# Design review: an antibody Fv against a bacterial HTH domain protein

The target was a bacterial helix-turn-helix (HTH) domain-containing protein, possibly a single domain of it. Its site combined the N-terminal helix, part of a second helix, and nearby loop and strand residues.

Target sequence: MQNEKILAYLEGSCFGKANRASGTELERTLHISGTCLRKQVNRLRCKEHPIASDRSGYFYATNADEVYDTIRQLKQMVSGLEAAISGLERSMERFREHGEAGHG

Starting Fv: VH: QVQLVQSGAEVKKPGASVKVSCKASGYTYTSRLMNWMRQAPGQGLEWMGWIILYSPVPTYADKFQGRVTFTLDTSISTAYMELSRLRSDDTAVYYCARLPPNPYLRPFAYWGQGTLVTVSS VL: DVVMTQSPLSLPVTLGQPASISCRSSQSVYASETLTLLHWYLQKPGQSPQLLIYLASKRASGVPDRFSGSGSGTDFTLKISRVEAEDVGVYYCMQAFGPSPTFGQGTKLEIK

Co-folded model of the target and the binder:
């Protein structure tokens, strides 16, 4: 149960921002890949566990401000993805007769 | 309620190792961490570390790094603490303890009865 | 590590009189408005420690209401309004916010 192991470690050893652990530390300590770590953290967040993160690592949040900062970072990533999707949608015009003015 | 029953008292010589067991029985309504503490005679309590149950990942207090090992035998609901290269100042009562299931409370709510380890020449 | 300092270390008290024990942490143990991660234990003679007060002020199950905890940030107090014979033992504060839990030195309460 990878998500239960990750959750127990964060709750115990990474309680609060001052005790955050880097992704590399979590991978080594829990014997998991970085891809697995990110996937399981996402699953835990979807189950309403308050797992915060910043560029220095992951921690189990102890207050709302720590969670809010993580939410803001995630929303910024969503906005970036939406911009990339829109760019790709516009780029499809290039395939209408080699980028000529479009006919739907 | 969880009950934590520890192994009996031990007398060891300096340089030896000791392995203390802590068997959990009853209702498992507690956190996933098994904690270990010790208390030298006439002294206060000292946290040694914890181990994650079911996926045994230990965390050791800095003072005990390299000398202590936590293990589990989940088939018999038993946690172990092994302390090596014993010195006379390792004479203490050793306790296992567990937290409530709510991760925000974090007190040691359930304690074993203690195991006296005496290290003498 | 967060250092927890108790005073007094020895507390002789007359039966029926109040007692007060102080605990100071080297760092704040305040996480949020509802989470002050400071706990008190009583270790009666020959017994394991038992939880007395959690989150600075909440009594554990079965603890009489003559016990109360208070304080904030770094300074905490345990009070016993009327000491009884069964209250004899060593009282420990503990912080659970830092990377490692740490205990105070203990306060030995005795009946004089």
């Amino acid at each position: 149960m990878q998500n239960e192991k990750i959750l127990a470690y964060l709750e115990g050893s990474c309680f609060g921002k001052a005790n955050r652990a880097s992704g590399t530390e979590l991978e080594r300590t829990l014997h998991i890949s970085g891809t697995c770590l990110r996937k399981q953290v996402n699953r835990l967040r979807c189950k309403e566990h308050p797992i915060a993160s910043d560029r220095s690592g992951y921690f189990y949040a102890t207050n709302a401000d720590e969670v809010y900062d993580t939410i803001r970072q995630l929303k910024q990533m969503v906005s970036g993805l939406e911009a990339a999707i829109s760019g790709l949608e516009r780029s499809m015009e290039r395939f209408r007769e080699h980028g000529e003015a479009g006919h739907g | 309620q969880v009950q934590l029953v520890q192994s009996g008292a031990e007398v060891k010589k300096p340089g030896a190792s000791v392995k203390v067991s802590c068997k959990a029985s009853g209702y498992t309504y507690t956190s996933r961490l098994m904690n270990w503490m010790r208390q030298a005679p006439g002294q206060g309590l000292e946290w040694m570390g914890w181990i994650i149950l079911y996926s045994p990942v230990p965390t050791y207090a800095d003072k005990f790094q390299g000398r202590v090992t936590f293990t589990l035998d989940t088939s018999i609901s038993t946690a172990y603490m092994e302390l090596s290269r014993l010195r006379s100042d390792d004479t203490a009562v050793y306790y296992c303890a567990r937290l409530p299931p709510n991760p925000y409370l974090r007190p040691f709510a359930y304690w074993g009865q203690g195991t006296l380890v005496t290290v003498s020449s | 590590d967060v250092v927890m300092t108790q005073s007094p270390l020895s507390l002789p008290v007359t039966l029926g009189q109040p007692a007060s024990i102080s605990c100071r942490s080297s760092q704040s143990v305040y996480a949020s408005e509802t989470l002050t991660l400071l706990h008190w234990y009583l270790q009666k003679p020959g017994q394991s420690p038992q939880l007395l007060i959690y989150l600075a002020s909440k009594r554990a199950s079965g603890v009489p209401d003559r016990f109360s905890g208070s304080g904030s940030g770094t300074d905490f107090t345990l009070k016993i309004s009327r000491v009884e014979a069964e209250d004899v033992g060593v009282y420990y504060c503990m912080q659970a916010f830092g990377p490692s839990p740490t205990f105070g030195q203990g306060t030995k309460l005795e009946i004089k």

All structures and binding changes here were computed from predicted interfaces, and none was measured. Numbering runs sequentially along each chain rather than by an antibody scheme, and binder residues are marked heavy-chain or light-chain.

In the starting model, CDR-H2 lay along the target's first helix, while CDR-H3 and the light chain surrounded target F15. Each mutant was made from, and compared with, the best design so far, called the incumbent.

## CDR-L3 beside target N19

Light-chain G98D replaced a glycine that only grazed target N19. In comparison to the incumbent, the mutant showed a large loss of predicted affinity. The model could not place it reliably, so the cause is uncertain, but the loop may lack room for a charged side chain or need glycine's backbone freedom.

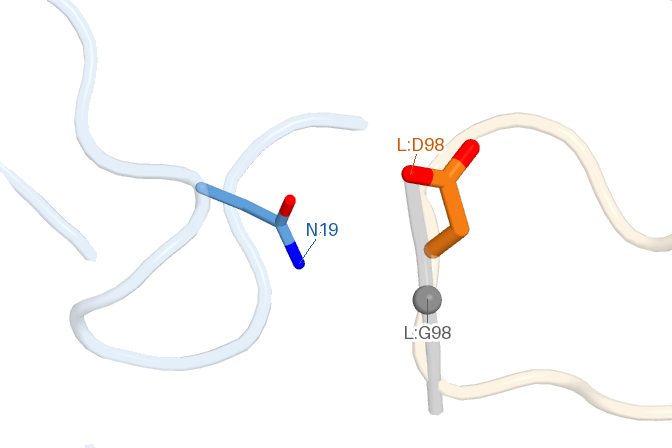
Light-chain G98D beside target N19, with the old side chain in gray, the new one in orange and target residues in blue. Here and below, any dashes link polar atoms that lie close in one sampled model; the text counts only contacts that most of the models share.

## CDR-H1 and CDR-H2 along the first helix

Heavy-chain L33H changed a leucine in marginal contact with target A8 and G12. Relative to the incumbent, it was predicted to bind better, and the swap was carried forward. Histidine rested against target A8 and hydrogen-bonded to its backbone. Heavy-chain R32 also gained contact with target E4, while light-chain P99 lost contact with target N19. The gain plausibly came from a ring that could both fit against the helix and form a hydrogen bond, which leucine's side chain cannot.

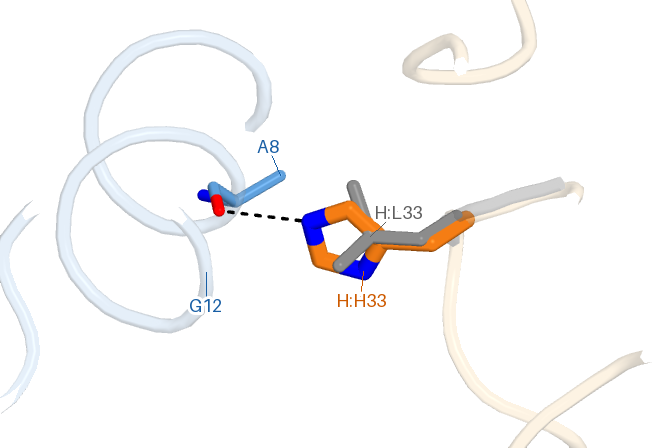
Heavy-chain L33H with target A8 and G12.

Heavy-chain P58A removed a proline that had no stable contact with the target. The predicted call was much weaker binding, and the incumbent stood. No dependable complex emerged, and the contacts do not explain the loss, although proline may have helped shape CDR-H2.

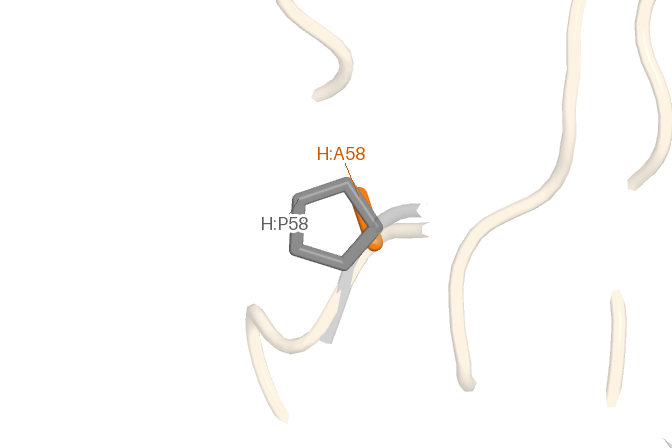
Heavy-chain P58A, with no target residue near enough to draw.

## CDR-L1 at target T62

Light-chain A31S added a hydroxyl to an alanine that sat against target T62. Computed binding went down sharply, and the swap was dropped. The binding geometry was left uncertain; one possibility is that the hydroxyl entered a snug spot without a hydrogen-bond partner.

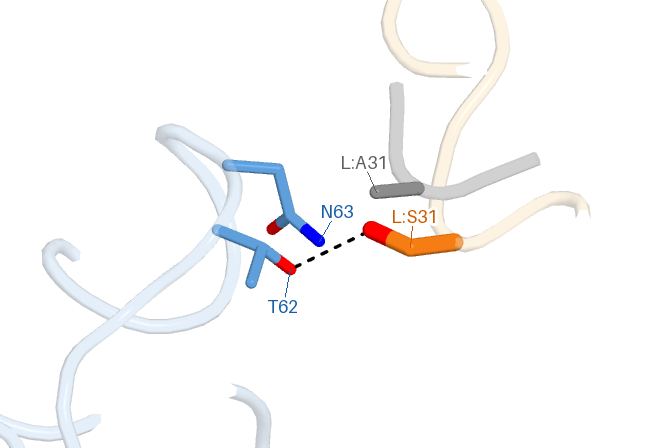
Light-chain A31S with target T62 and N63.

## CDR-H3 and the surrounding loops

Heavy-chain R106N shortened an arginine that hydrogen-bonded to the backbone of target E11 and leaned on target F15. The substitution greatly reduced predicted affinity and was not kept. The model found no convincing placement for it. Asparagine can donate hydrogen bonds, but it is probably too short to reach that backbone while also covering the ring.

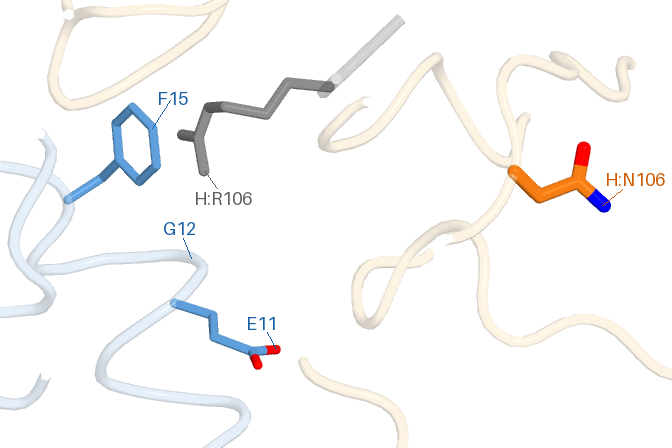
Heavy-chain R106N overlaid on the incumbent's pose, with target E11, G12 and F15.

Heavy-chain P58A/P107Y replaced prolines in CDR-H2 and CDR-H3, neither in steady contact with the target. According to the structural model, the pair greatly increased binding, and this mutant became the incumbent. Neither new residue made a lasting contact, so any explanation is indirect. Since heavy-chain P58A alone had fared badly, the tyrosine made the difference in that background, perhaps by supporting the shape of CDR-H3. Whether it would help without the alanine was not tested.

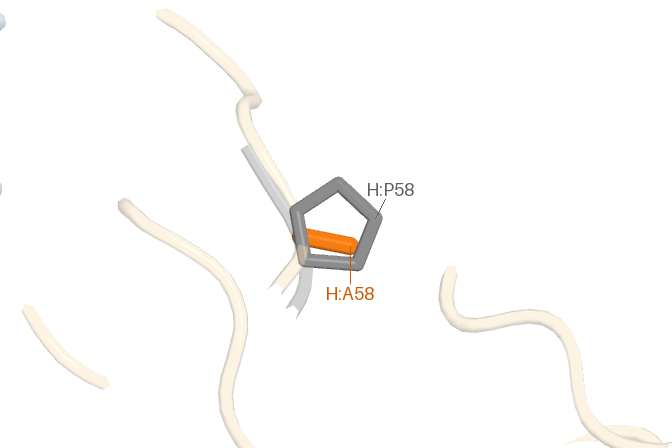
Heavy-chain P58A from the paired swap, with no target residue close enough to show.

Heavy-chain R106L came with light-chain G98Q. In this incumbent the arginine bonded to the backbone of target E11 and G12 and lay against F15, while the glycine skimmed target N19. Compared with the incumbent, the mutant showed a large predicted loss of affinity and was set aside. It had no trustworthy pose. Lost hydrogen bonds, crowding in CDR-L3 or both could have been responsible.

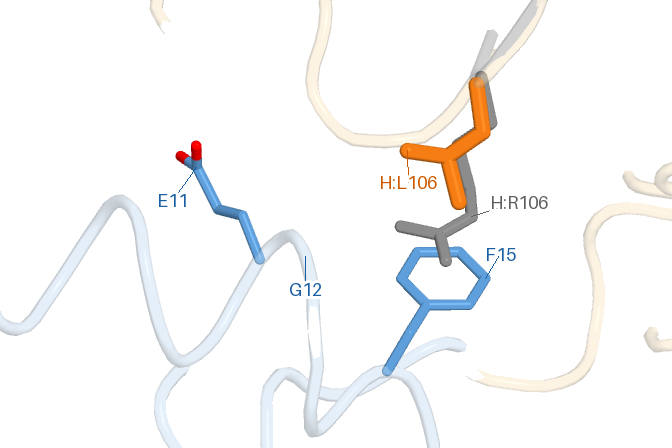
Heavy-chain R106L superimposed on the incumbent's pose, with target E11, G12 and F15.

## The CDR-L1 and CDR-H1 flanks

Light-chain Y30A trimmed a tyrosine that made no consistent target contact. The mutant was predicted to bind about as well as the incumbent, which was retained. Alanine made no consistent contact either, suggesting that the ring contributed little to the interface.

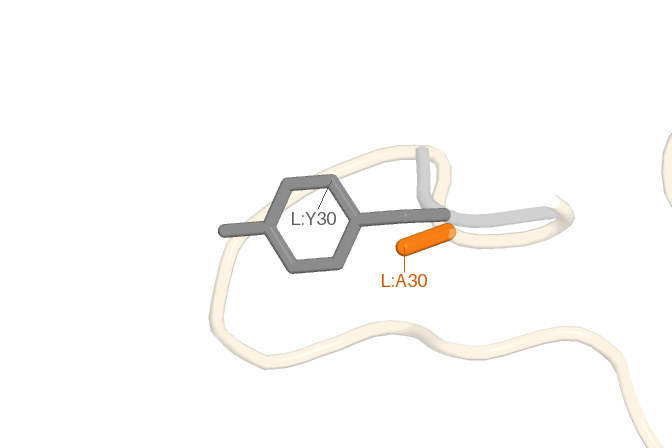
Light-chain Y30A, with no target residue within drawing range.

Heavy-chain R32Y replaced an arginine that touched target E4 and A8 and formed a salt bridge with E4. The prediction was a steep drop in binding, so arginine stayed. The mutant could not be positioned with confidence, but a neutral ring would be expected to forfeit the charge pairing.

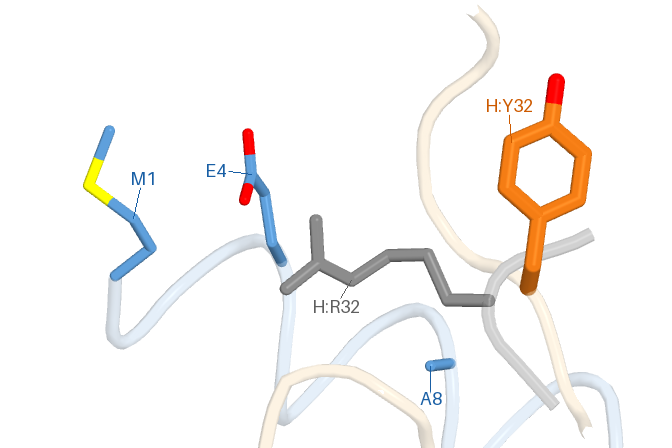
Heavy-chain R32Y with target M1, E4 and A8.

## Around target Y60 and F15

Heavy-chain P103N changed a proline nestled against target E11 and Y60. Modelled binding went down a long way, and the swap was discarded. Asparagine hydrogen-bonded to target E11, heavy-chain R32 gained a contact with target L7 and a salt bridge to E11, and heavy-chain Y54 reached target E4. However, heavy-chain Y104 lost its bond to the target A61 backbone, and light-chain F97 lost target F15. The new contacts apparently could not repay the disturbance around the target's aromatic residues.

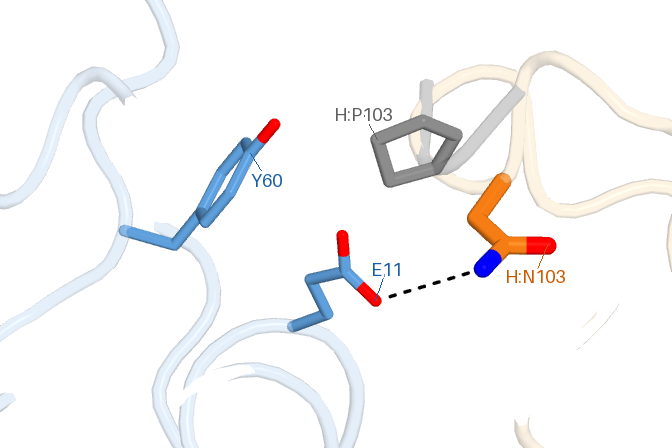
Heavy-chain P103N with target E11 and Y60.

Heavy-chain R106F was paired with light-chain P99S. The arginine had engaged target E11, G12 and F15, and the proline had rested on target N19. The substitutions strongly reduced computed affinity, and neither was kept. No reliable complex was obtained. Phenylalanine cannot supply arginine's hydrogen bonds, though the serine may have shared the blame.

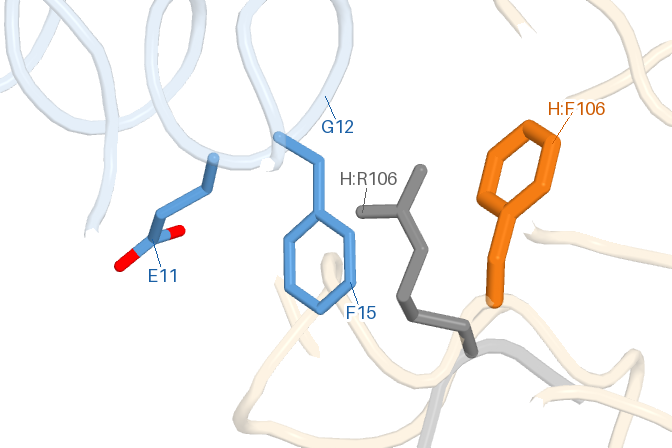
Heavy-chain R106F placed on the incumbent's pose, with target E11, G12 and F15.

Light-chain L37F/F97I altered side chains that both lay against target F15. According to the model, the pair greatly decreased binding, and the incumbent remained. The new phenylalanine still met target F15, but the isoleucine only brushed F15 and N19. Heavy-chain P103 lost target E11 and Y60, while heavy-chain R32 gained a salt bridge to E11 and light-chain P99 reached target S13. Both swaps were hydrophobic, so shape probably mattered here, although their effects cannot be separated.

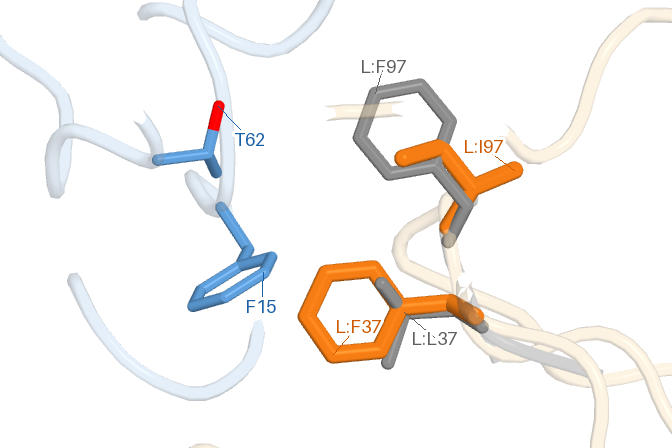
Light-chain L37F/F97I with target F15 and T62.

## Heavy-chain contacts from target E4 to F15

Heavy-chain R32H exchanged the arginine that paired with target E4 and touched A8. Against the incumbent, the mutant showed a large loss of expected affinity and was rejected. Histidine held no steady contact, heavy-chain V57 lost target K5, and heavy-chain P103 lost target E11 and Y60. Together with the tyrosine result, this suggested a need for arginine's reach and positive charge.

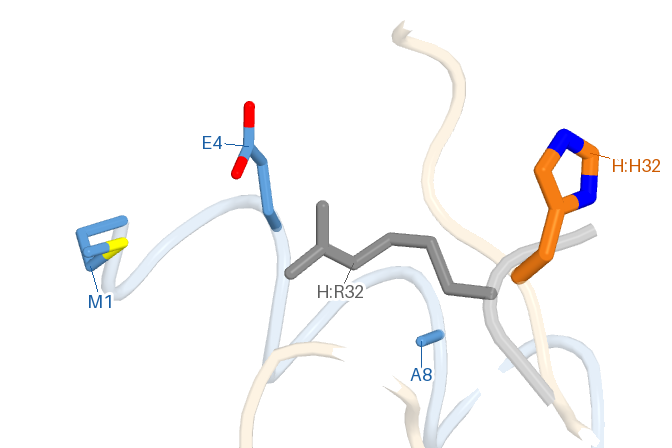
Heavy-chain R32H with target M1, E4 and A8.

Heavy-chain R106L, now alone, replaced the arginine spanning target F15 and the backbone of E11 and G12. It was predicted to bind far worse than the incumbent and was not adopted. The model settled on no clear pose. Leucine was thus damaging even without a light-chain swap, implying that hydrophobic contact could not stand in for the hydrogen bonds.

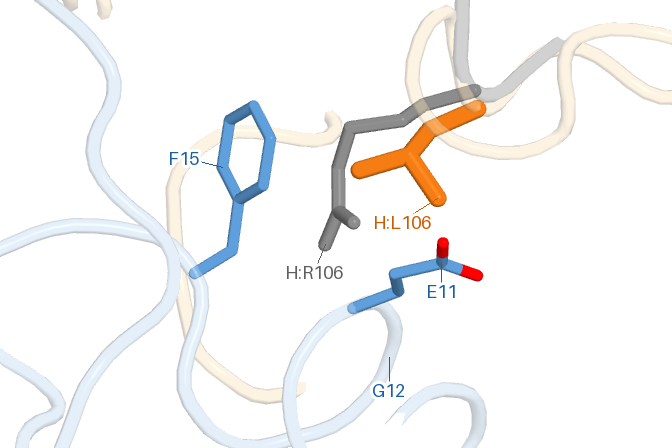
Heavy-chain R106L mapped onto the incumbent's pose, with target E11, G12 and F15.

Heavy-chain S55K/R106H changed a serine touching target K5 along with the arginine at target E11, G12 and F15. The predicted call was greatly reduced binding, leaving the incumbent in place. The mutant's placement was uncertain. Lysine may have repelled target K5, and histidine may have fallen short of the backbone, but neither swap was tried alone.

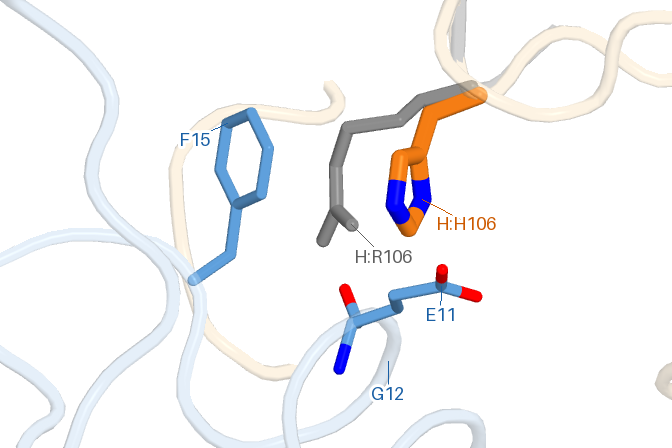
Heavy-chain R106H overlaid on the incumbent's pose, with target E11, G12 and F15.

## CDR-H3 at target Y60 and A61

Heavy-chain R32H/Y104D replaced the arginine at target E4 and A8, plus a tyrosine that contacted target F15 and Y60 and hydrogen-bonded to the A61 backbone. Predicted binding fell steeply, and the pair was dropped. No credible pose was found. The histidine had already been costly alone, so this mutant says little about the aspartate.

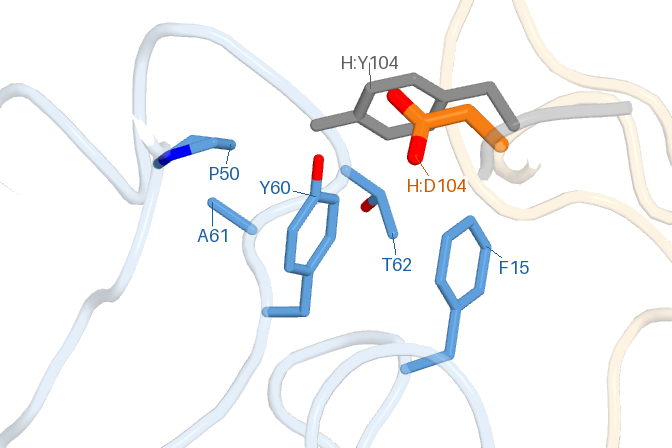
Heavy-chain Y104D with target F15, P50, Y60, A61 and T62.

Heavy-chain Y104R changed only that tyrosine, with its contacts to target F15, Y60 and A61. The substitution markedly reduced modelled affinity, and tyrosine was retained. Arginine still touched target Y60 but lacked the F15 contact and the backbone bond. Heavy-chain P103 also lost target Y60, and light-chain F97 lost target F15. A flat ring with a polar tip probably suited this spot better than a flexible, charged chain.

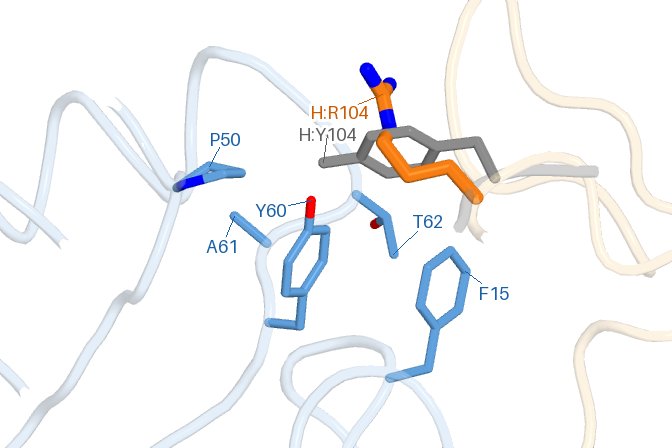
Heavy-chain Y104R with target F15, P50, Y60, A61 and T62.

## CDR-H2 near target Y9 and S13

Heavy-chain Y54M/T59Y swapped a tyrosine with no persistent contact and a threonine that lightly touched target Y9 and S13. According to the structural model, binding was essentially unaffected, and the incumbent stood. Methionine made no steady contact, while the new tyrosine and light-chain P99 both settled against target S13. These contacts may have been worth little, or the swaps may have offset each other.

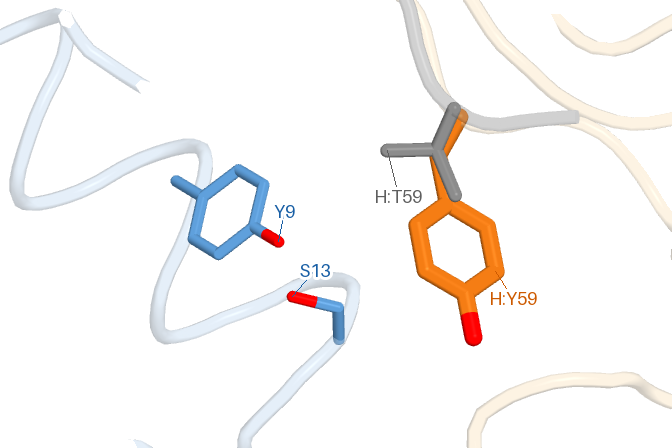
Heavy-chain T59Y with target Y9 and S13.

## The whole interface

The best design carried heavy-chain L33H/P58A/P107Y and an unchanged light chain. It was predicted to bind far better than the start, with moderate confidence in the modelled interface.

Final Fv: VH: QVQLVQSGAEVKKPGASVKVSCKASGYTYTSRHMNWMRQAPGQGLEWMGWIILYSPVATYADKFQGRVTFTLDTSISTAYMELSRLRSDDTAVYYCARLPPNPYLRYFAYWGQGTLVTVSS VL: DVVMTQSPLSLPVTLGQPASISCRSSQSVYASETLTLLHWYLQKPGQSPQLLIYLASKRASGVPDRFSGSGSGTDFTLKISRVEAEDVGVYYCMQAFGPSPTFGQGTKLEIK

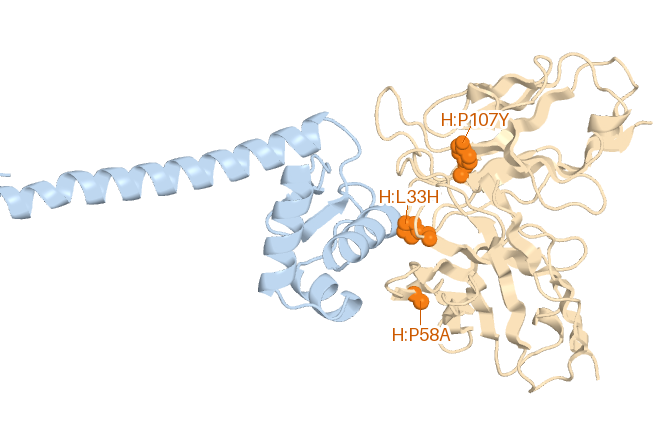
The final complex, with the target in pale blue, the binder in pale orange and side chains that differ from the start as orange spheres.

Along the target's first helix, the predictions favor arginine at heavy-chain 32 to pair with target E4, and histidine at heavy-chain 33 to bond to the target A8 backbone. They also favor arginine at heavy-chain 106, linking the backbone of target E11 and G12 with F15; every mutant lacking it fared far worse. Heavy-chain W50, I52 and V57 supplied hydrophobic cover but were never varied.

Around target F15 and Y60, the predictions favor closely fitted rings and nonpolar side chains: heavy-chain P103 and Y104, with light-chain L37 and F97. Light-chain A31 and G98 are best left small, and heavy-chain A58 is favored only alongside heavy-chain Y107. Light-chain Y30 and the heavy-chain Y54/T59 pair appeared to tolerate change. The predictions argue against shortening or neutralizing either arginine, adding polar bulk at the small light-chain positions, and trading the fit around target F15 and Y60 for extra polar contacts elsewhere.